Biochemist: A leucine sits in a loop at our site on elongation factor P from Sphingomonadales, beside strands bearing several arginines.

The target reads: MPILVAAVCLAAPAPALSQSGAPLTTLPVGRYQCSLPGDAGGAAWVPIEELRFSIKNASRYLSPQGDGTYLMRGKELVFTRGPLKDQRFQRMGTSILRKIGVDGSLSRLRCVRTGPLQ

The starting minibinder, 70 residues long, reads: DDYYDEVLRYLLLYQQTKKESYLEKFKKYVEEGKKGNDEDFREFLEDLREMVRASGNPEEIIKFLEEVLA

Predicted complex (target, then binder):
Amino acid sequence: MPILVAAVCLAAPAPALSQSGAPLTTLPVGRYQCSLPGDAGGAAWVPIEELRFSIKNASRYLSPQGDGTYLMRGKELVFTRGPLKDQRFQRMGTSILRKIGVDGSLSRLRCVRTGPLQ
Amino acid sequence: DDYYDEVLRYLLLYQQTKKESYLEKFKKYVEEGKKGNDEDFREFLEDLREMVRASGNPEEIIKFLEEVLA
Repeated sequence: MPILVAAVCLAAPAPALSQSGAPLTTLPVGRYQCSLPGDAGGAAWVPIEELRFSIKNASRYLSPQGDGTYLMRGKELVFTRGPLKDQRFQRMGTSILRKIGVDGSLSRLRCVRTGPLQ
Repeated sequence: DDYYDEVLRYLLLYQQTKKESYLEKFKKYVEEGKKGNDEDFREFLEDLREMVRASGNPEEIIKFLEEVLA
């Protein structure tokens, strides 16, 4: 008779994209545009115009729907006030952000710095 | 004036250098910004306090922000 061995699942992975005292940082000043990948046979990227924003300085952003504040720790950006409030992004290199979904996973939505403030 | 930028800038400089003069300027701009009784500035400080708690900055900064927000 076969013995069913109960496999103990591996410990859950450590949570956090950013851990243990990552310093406060800033996002580069400039304009950012956000997009999703397009369907096969369509454009490679489809812009999401309502997520467009500019980083004005160390603490503030502008968008077509109004302004607000942001904070950034390590590579994790959170919008804290304004039209984008509570949206979170992971910085990937110098000019690319990927949205962090409500479940903590990186989504396919990305924002890219497209130029300086006018 | 936009005290948000000055507050963050001096906190970042203190974080990088540990020079007390930057911490003093940070505290100065927090106090100056608070004088306006601006709800948005107060909420910014509440968010900053939570981010500072997660960042490994000294307890002195957290206590200062708690006192200002009390």

How do they meet?

Structural biologist: Every structure and binding effect here is inferred by computation, not measured. The binder's first helix lays Leu11, Leu12 and Gln15 against that leucine, target Leu24. Its third helix sets Met51 against target Leu71 and pairs Asp40 and Glu43 with target Arg81.

Biochemist: What does tryptophan in place of Met51 do for the binder?

Structural biologist: It ranks worse, so methionine stays. Met51 nestles among target Leu24, Leu71, Met72 and Arg73, whereas this candidate has no reliable placement. A flexible chain may suit that patch better than a rigid ring.

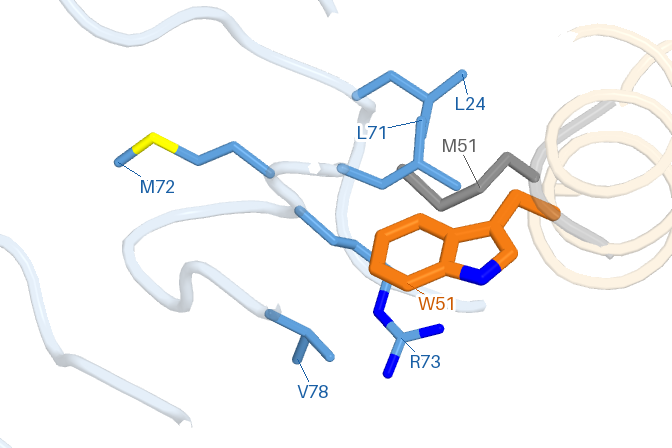
Tryptophan (orange) in place of binder Met51 (gray), with target Leu24, Leu71, Met72 and Arg73 in blue. Throughout, dashed lines are the polar contacts of just the one model drawn; a bond that most other predictions lack is treated as absent in the text.

Biochemist: And serine in place of Gly56, in the loop after the third helix?

Structural biologist: Computed binding goes up, making this our working design. Glycine only grazes target Gly21, while serine forms a hydrogen bond with target Ala22, backbone to backbone. Being less flexible, it may steady the loop, although binder Leu11 loses contact with target Leu24.

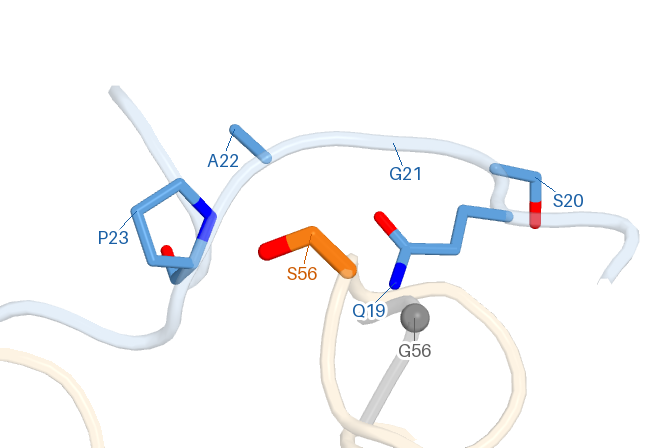
Serine in place of binder Gly56, near target Gly21 and Ala22.

Biochemist: What about glutamine in place of Leu12, in the first helix?

Structural biologist: That is expected to hurt badly, and we keep leucine. Leu12 rests on target Leu24 and Thr25; with glutamine, no trustworthy complex emerges. A polar amide is probably a poor cover for that greasy spot.

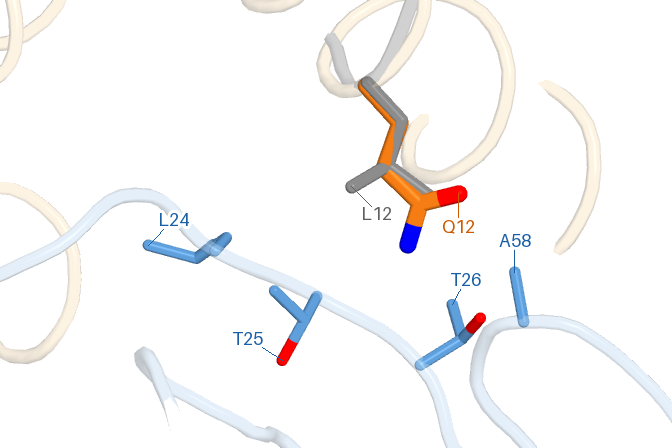
Glutamine in place of binder Leu12, overlaid on the earlier pose beside target Leu24 and Thr25.

Biochemist: How does glutamate in place of Ala54 fare, at the end of the third helix?

Structural biologist: The predicted effect is positive, and the swap is kept. Alanine leans on target Arg73, while glutamate only brushes target Gly21, Ala22 and Arg73. Binder Met51 gains a hydrogen bond from its backbone to that arginine. Negative charge near the arginine may contribute, though no salt bridge appears.

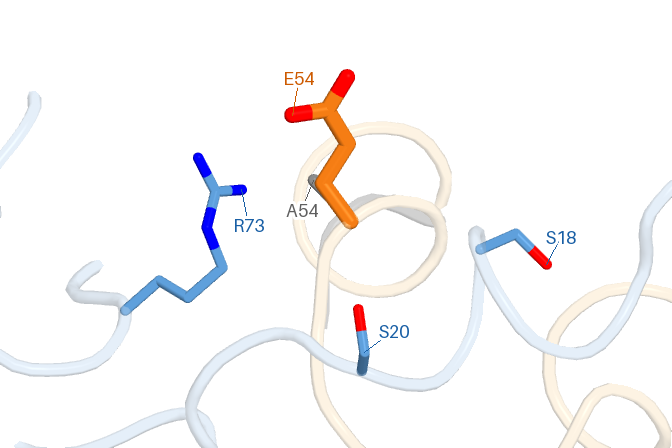
Glutamate in place of binder Ala54, with target Ser18, Ser20 and Arg73.

Biochemist: Suppose we combine isoleucine in place of Tyr4, glutamine in place of Glu50 and asparagine in place of Ser55.

Structural biologist: That candidate ranks far worse and is dropped. In the working design, first-helix Tyr4 lies against target Arg60 and Thr69, third-helix Glu50 skims target Arg73, and loop residue Ser55 rests against it. The altered binder cannot be placed with confidence, and no single swap can take the blame.

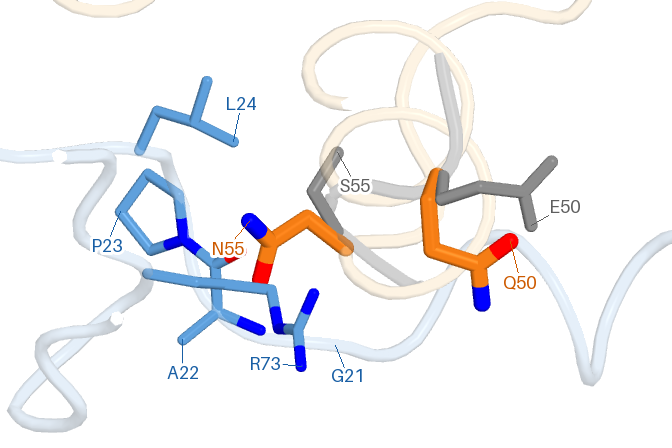
Asparagine in place of binder Ser55 and glutamine in place of Glu50, overlaid on the earlier pose near target Leu24 and Arg73.

Biochemist: What happens with asparagine in place of Asp5, in the first helix?

Structural biologist: Computed binding is essentially unchanged, so the working design stands. Either residue touches target Asn57 and hydrogen-bonds to the backbone of target Ala58, suggesting that this contact needs no charge.

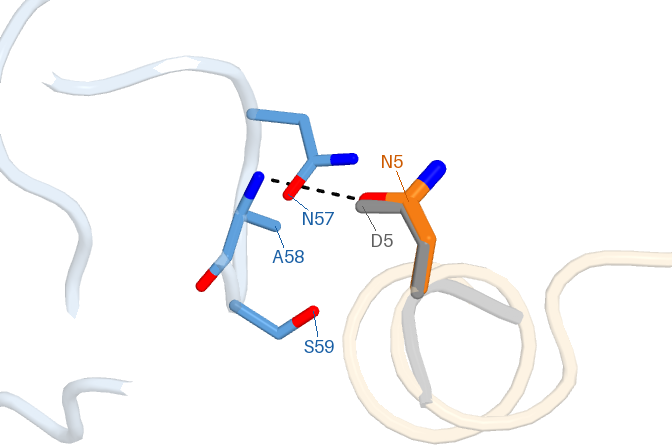
Asparagine in place of binder Asp5, beside target Asn57, Ala58 and Ser59.

Biochemist: And asparagine in place of Asp5 together with methionine in place of Leu8 and glycine in place of Asn37?

Structural biologist: The combination is predicted to boost binding, and all three carry forward. Asn5 keeps the aspartate's contacts. Further along that helix, Met8 reaches target Ala58 as well as Leu71, which leucine already touches. Loop position 37 has no lasting target contact either way. Elsewhere, binder Phe44 and Glu54 settle against target Ser59 and Arg73 respectively, while binder Asp2 loses its salt bridge to target Arg60. Methionine's reach is a plausible contributor, but it is not isolated.

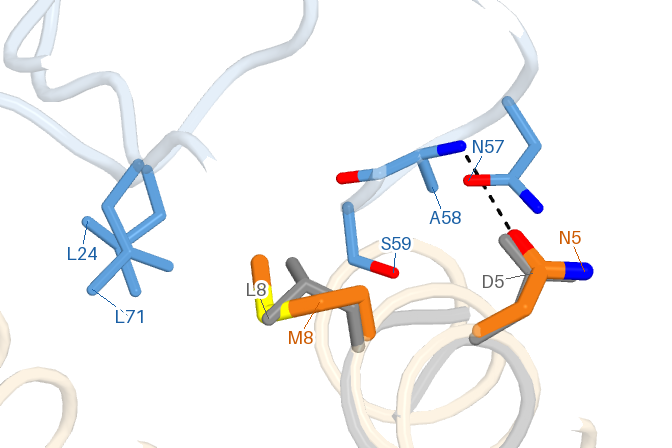
Asparagine in place of binder Asp5 and methionine in place of Leu8, with target Asn57, Ala58 and Leu71.

Biochemist: What of threonine in place of the new Asn5?

Structural biologist: Computed binding goes down, so asparagine remains. Threonine hydrogen-bonds to target Asn57 but gives up the packing there and the bond to the backbone of target Ala58. It may be too short to reach. A salt bridge gained between binder Asp40 and target Arg81 apparently does not compensate.

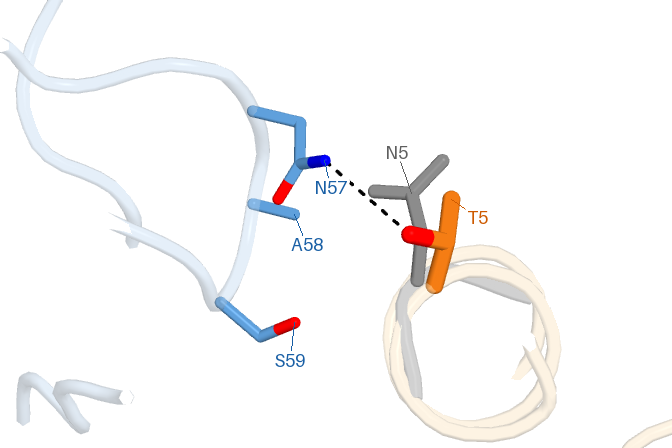
Threonine in place of binder Asn5, near target Asn57 and Ala58.

Biochemist: How about asparagine in place of Glu54 with leucine in place of Ser56?

Structural biologist: The predicted effect is negative, and neither is kept. Glu54 hydrogen-bonds to target Ser20 and Gly21, and Ser56 to the backbone of target Gly21 and Ala22. Asn54 instead bonds to target Arg73, while Leu56 lies along target Gly21 through Pro23. Trading that loop's hydrogen bonds for packing may be the cost, though the swaps cannot be separated.

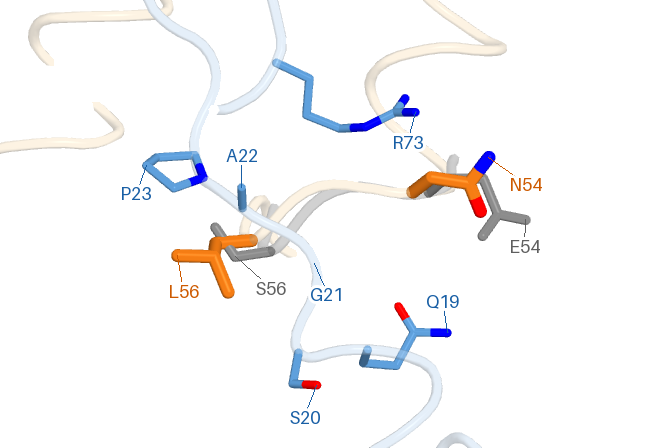
Asparagine in place of binder Glu54 and leucine in place of Ser56, with the old binder overlaid on the new pose near target Ser20, Gly21, Ala22 and Arg73.

Biochemist: What does proline in place of Glu43 do in the third helix?

Structural biologist: It ranks about level, and glutamate stays. Glu43 packs against target Arg81 and forms a salt bridge with it, whereas proline hardly reaches it. Backbone bonds from binder Glu54 and Ser56 to target Gly21 also disappear. The contacts do not explain why these losses cost so little.

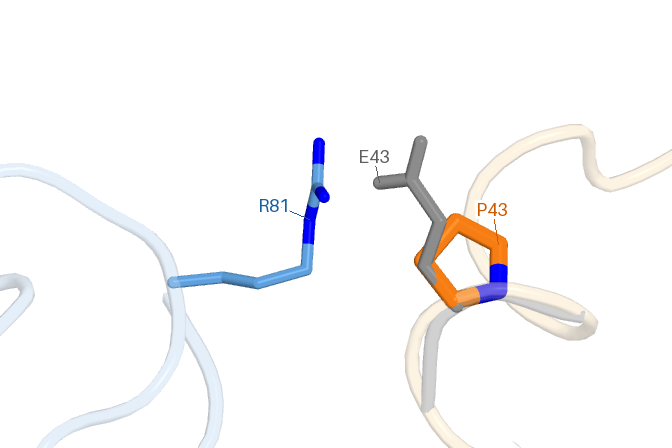
Proline in place of binder Glu43, beside target Arg81.

Biochemist: Consider tyrosine in place of Asp1, histidine in place of Leu12 and tryptophan in place of Met51.

Structural biologist: Together they are predicted to diminish binding sharply, so we discard them. At the binder's tip, Tyr1 loses the aspartate's faint touch on target Arg60. His12 gives up leucine's packing on target Thr25 and only grazes Leu24. Trp51 retains methionine's contacts and adds target Glu76 and Val78, so touching more residues is no guarantee. Earlier candidates cast suspicion on both positions 12 and 51.

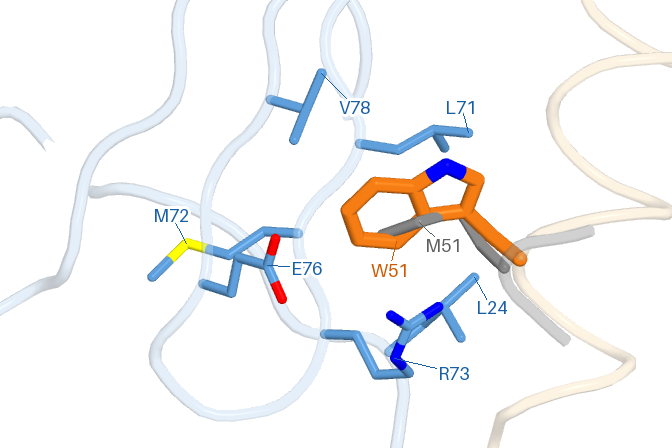
Tryptophan in place of binder Met51, among target Leu71, Arg73, Glu76 and Val78.

Biochemist: And isoleucine in place of Ser55, in the binder's loop?

Structural biologist: It is expected to hurt, so serine stays. Serine lightly touches target Gly21, Ala22 and Arg73, while isoleucine presses on target Leu24 and Arg73. However, binder Ser56 loses its backbone bond to target Ala22. The branched side chain may push the loop out of register.

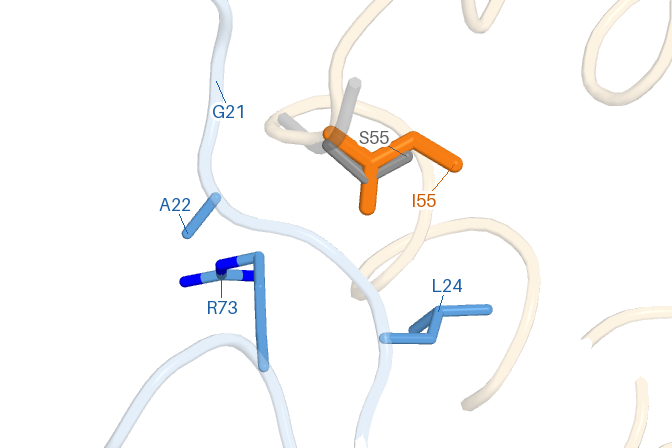
Isoleucine in place of binder Ser55, with target Ala22, Leu24 and Arg73.

Biochemist: Back in the first helix, what about phenylalanine in place of Met8?

Structural biologist: Computed binding goes down steeply, and we retain methionine. The ring keeps target Ala58 and Leu71 and adds Leu24, Thr25, Thr26 and Ser59, but binder Glu54 loses its backbone bond to target Gly21. Its bulk might change how the helices sit, though the contacts alone do not explain so large a drop.

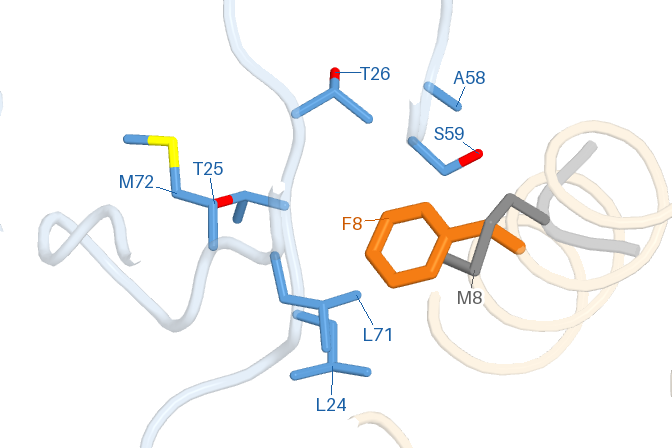
Phenylalanine in place of binder Met8, among target Leu24, Thr25, Ala58 and Leu71.

Biochemist: What comes of glutamate in place of Asp40 with alanine in place of the binder's own Asn57?

Structural biologist: The pair is expected to help and joins the working design. Neither acid at third-helix position 40 holds a steady contact here, and loop position 57 just skims target Leu24 before and after. The benefit may be indirect: binder Leu11 and Leu12 regain target Leu24, and binder Ser56 gains a hydrogen bond to target Gly21, although some packing on target Met72 and Arg73 is lost. Neither swap can be credited alone.

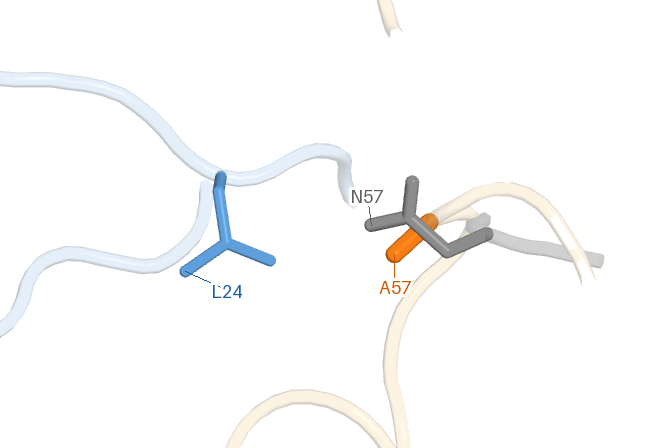
Alanine in place of binder Asn57, near target Leu24.

Biochemist: How does aspartate in place of Met51 rank?

Structural biologist: Far worse, so methionine stays. Met51 lies against target Leu71, Arg73 and Val78. With aspartate the binder adopts a different pose, where that residue meets target Pro37 and forms salt bridges with target Arg108 and Arg110. Burying a short, charged group in the original, largely nonpolar patch is probably costly.

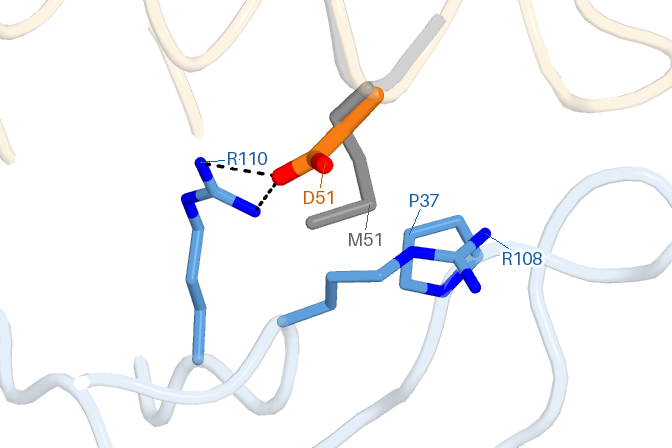
Aspartate in place of binder Met51, with the old binder overlaid on the new pose near target Pro37, Arg108 and Arg110.

Biochemist: And isoleucine in place of Phe44, in the third helix?

Structural biologist: That is predicted to boost binding, and we adopt it. Phenylalanine contacts target Ser59 and Thr69, whereas isoleucine rests on target Arg81. Binder Tyr4 now reaches target Ser59, and binder Asn5 adds hydrogen bonds to target Asn57 and Ser59, though a few contacts lapse, including binder Met8 with target Ala58. Removing the ring may make room for the first helix.

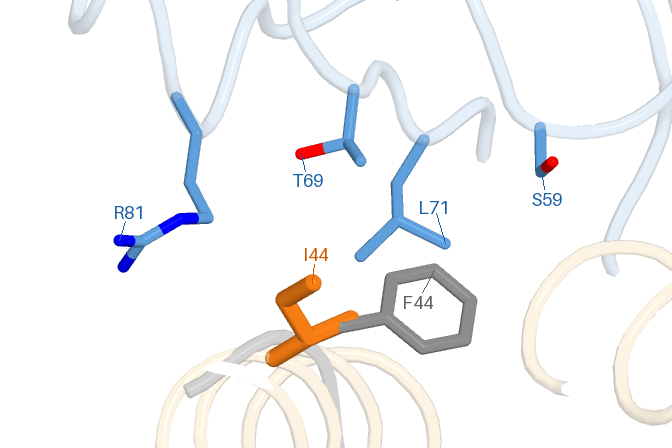
Isoleucine in place of binder Phe44, with target Ser59, Thr69, Leu71 and Arg81.

Biochemist: Which design comes out best overall?

Structural biologist: This last one, which ranks far better than the start and has a confidently predicted interface. It carries Asn5, Met8, Gly37, Glu40, Ile44, Glu54, Ser56 and Ala57.

Its sequence is: DDYYNEVMRYLLLYQQTKKESYLEKFKKYVEEGKKGGDEEFREILEDLREMVRESSAPEEIIKFLEEVLA

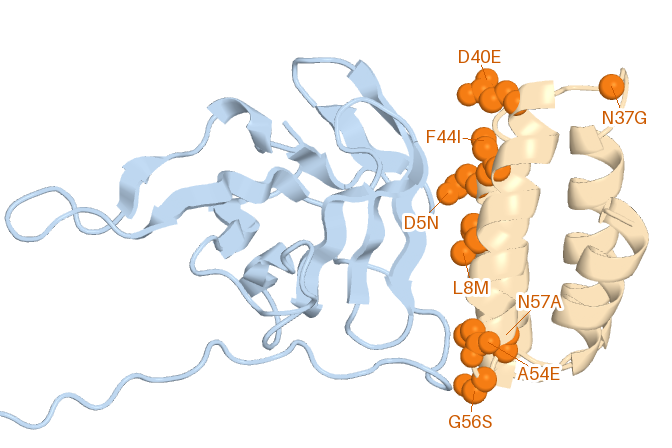
The whole final complex, with the target pale blue, the binder pale orange and side chains that differ from the start as orange spheres.

Biochemist: So what does this target want from a binder?

Structural biologist: The predictions favor nonpolar side chains of moderate size at the center. Binder Leu11 and Leu12 cover target Leu24, flexible methionines at 8 and 51 meet target Leu71, and isoleucine is preferred to phenylalanine at 44.

Around them, the predictions favor hydrogen bonds to the target's loops: binder Asn5 to target Asn57 through Ser59, and binder Glu54 and Ser56 to target Ser20 through Ala22, with a small serine at 55 between them. Binder Asp2 pairs with target Arg60, and binder Glu40 and Glu43 with target Arg81, though the Glu43 bridge looks dispensable.

They disfavor phenylalanine at binder position 8, tryptophan or aspartate at 51, glutamine at 12, threonine at 5 and isoleucine at 55. Extra packing that comes with the loss of backbone hydrogen bonds to those loops is generally expected to be a poor trade.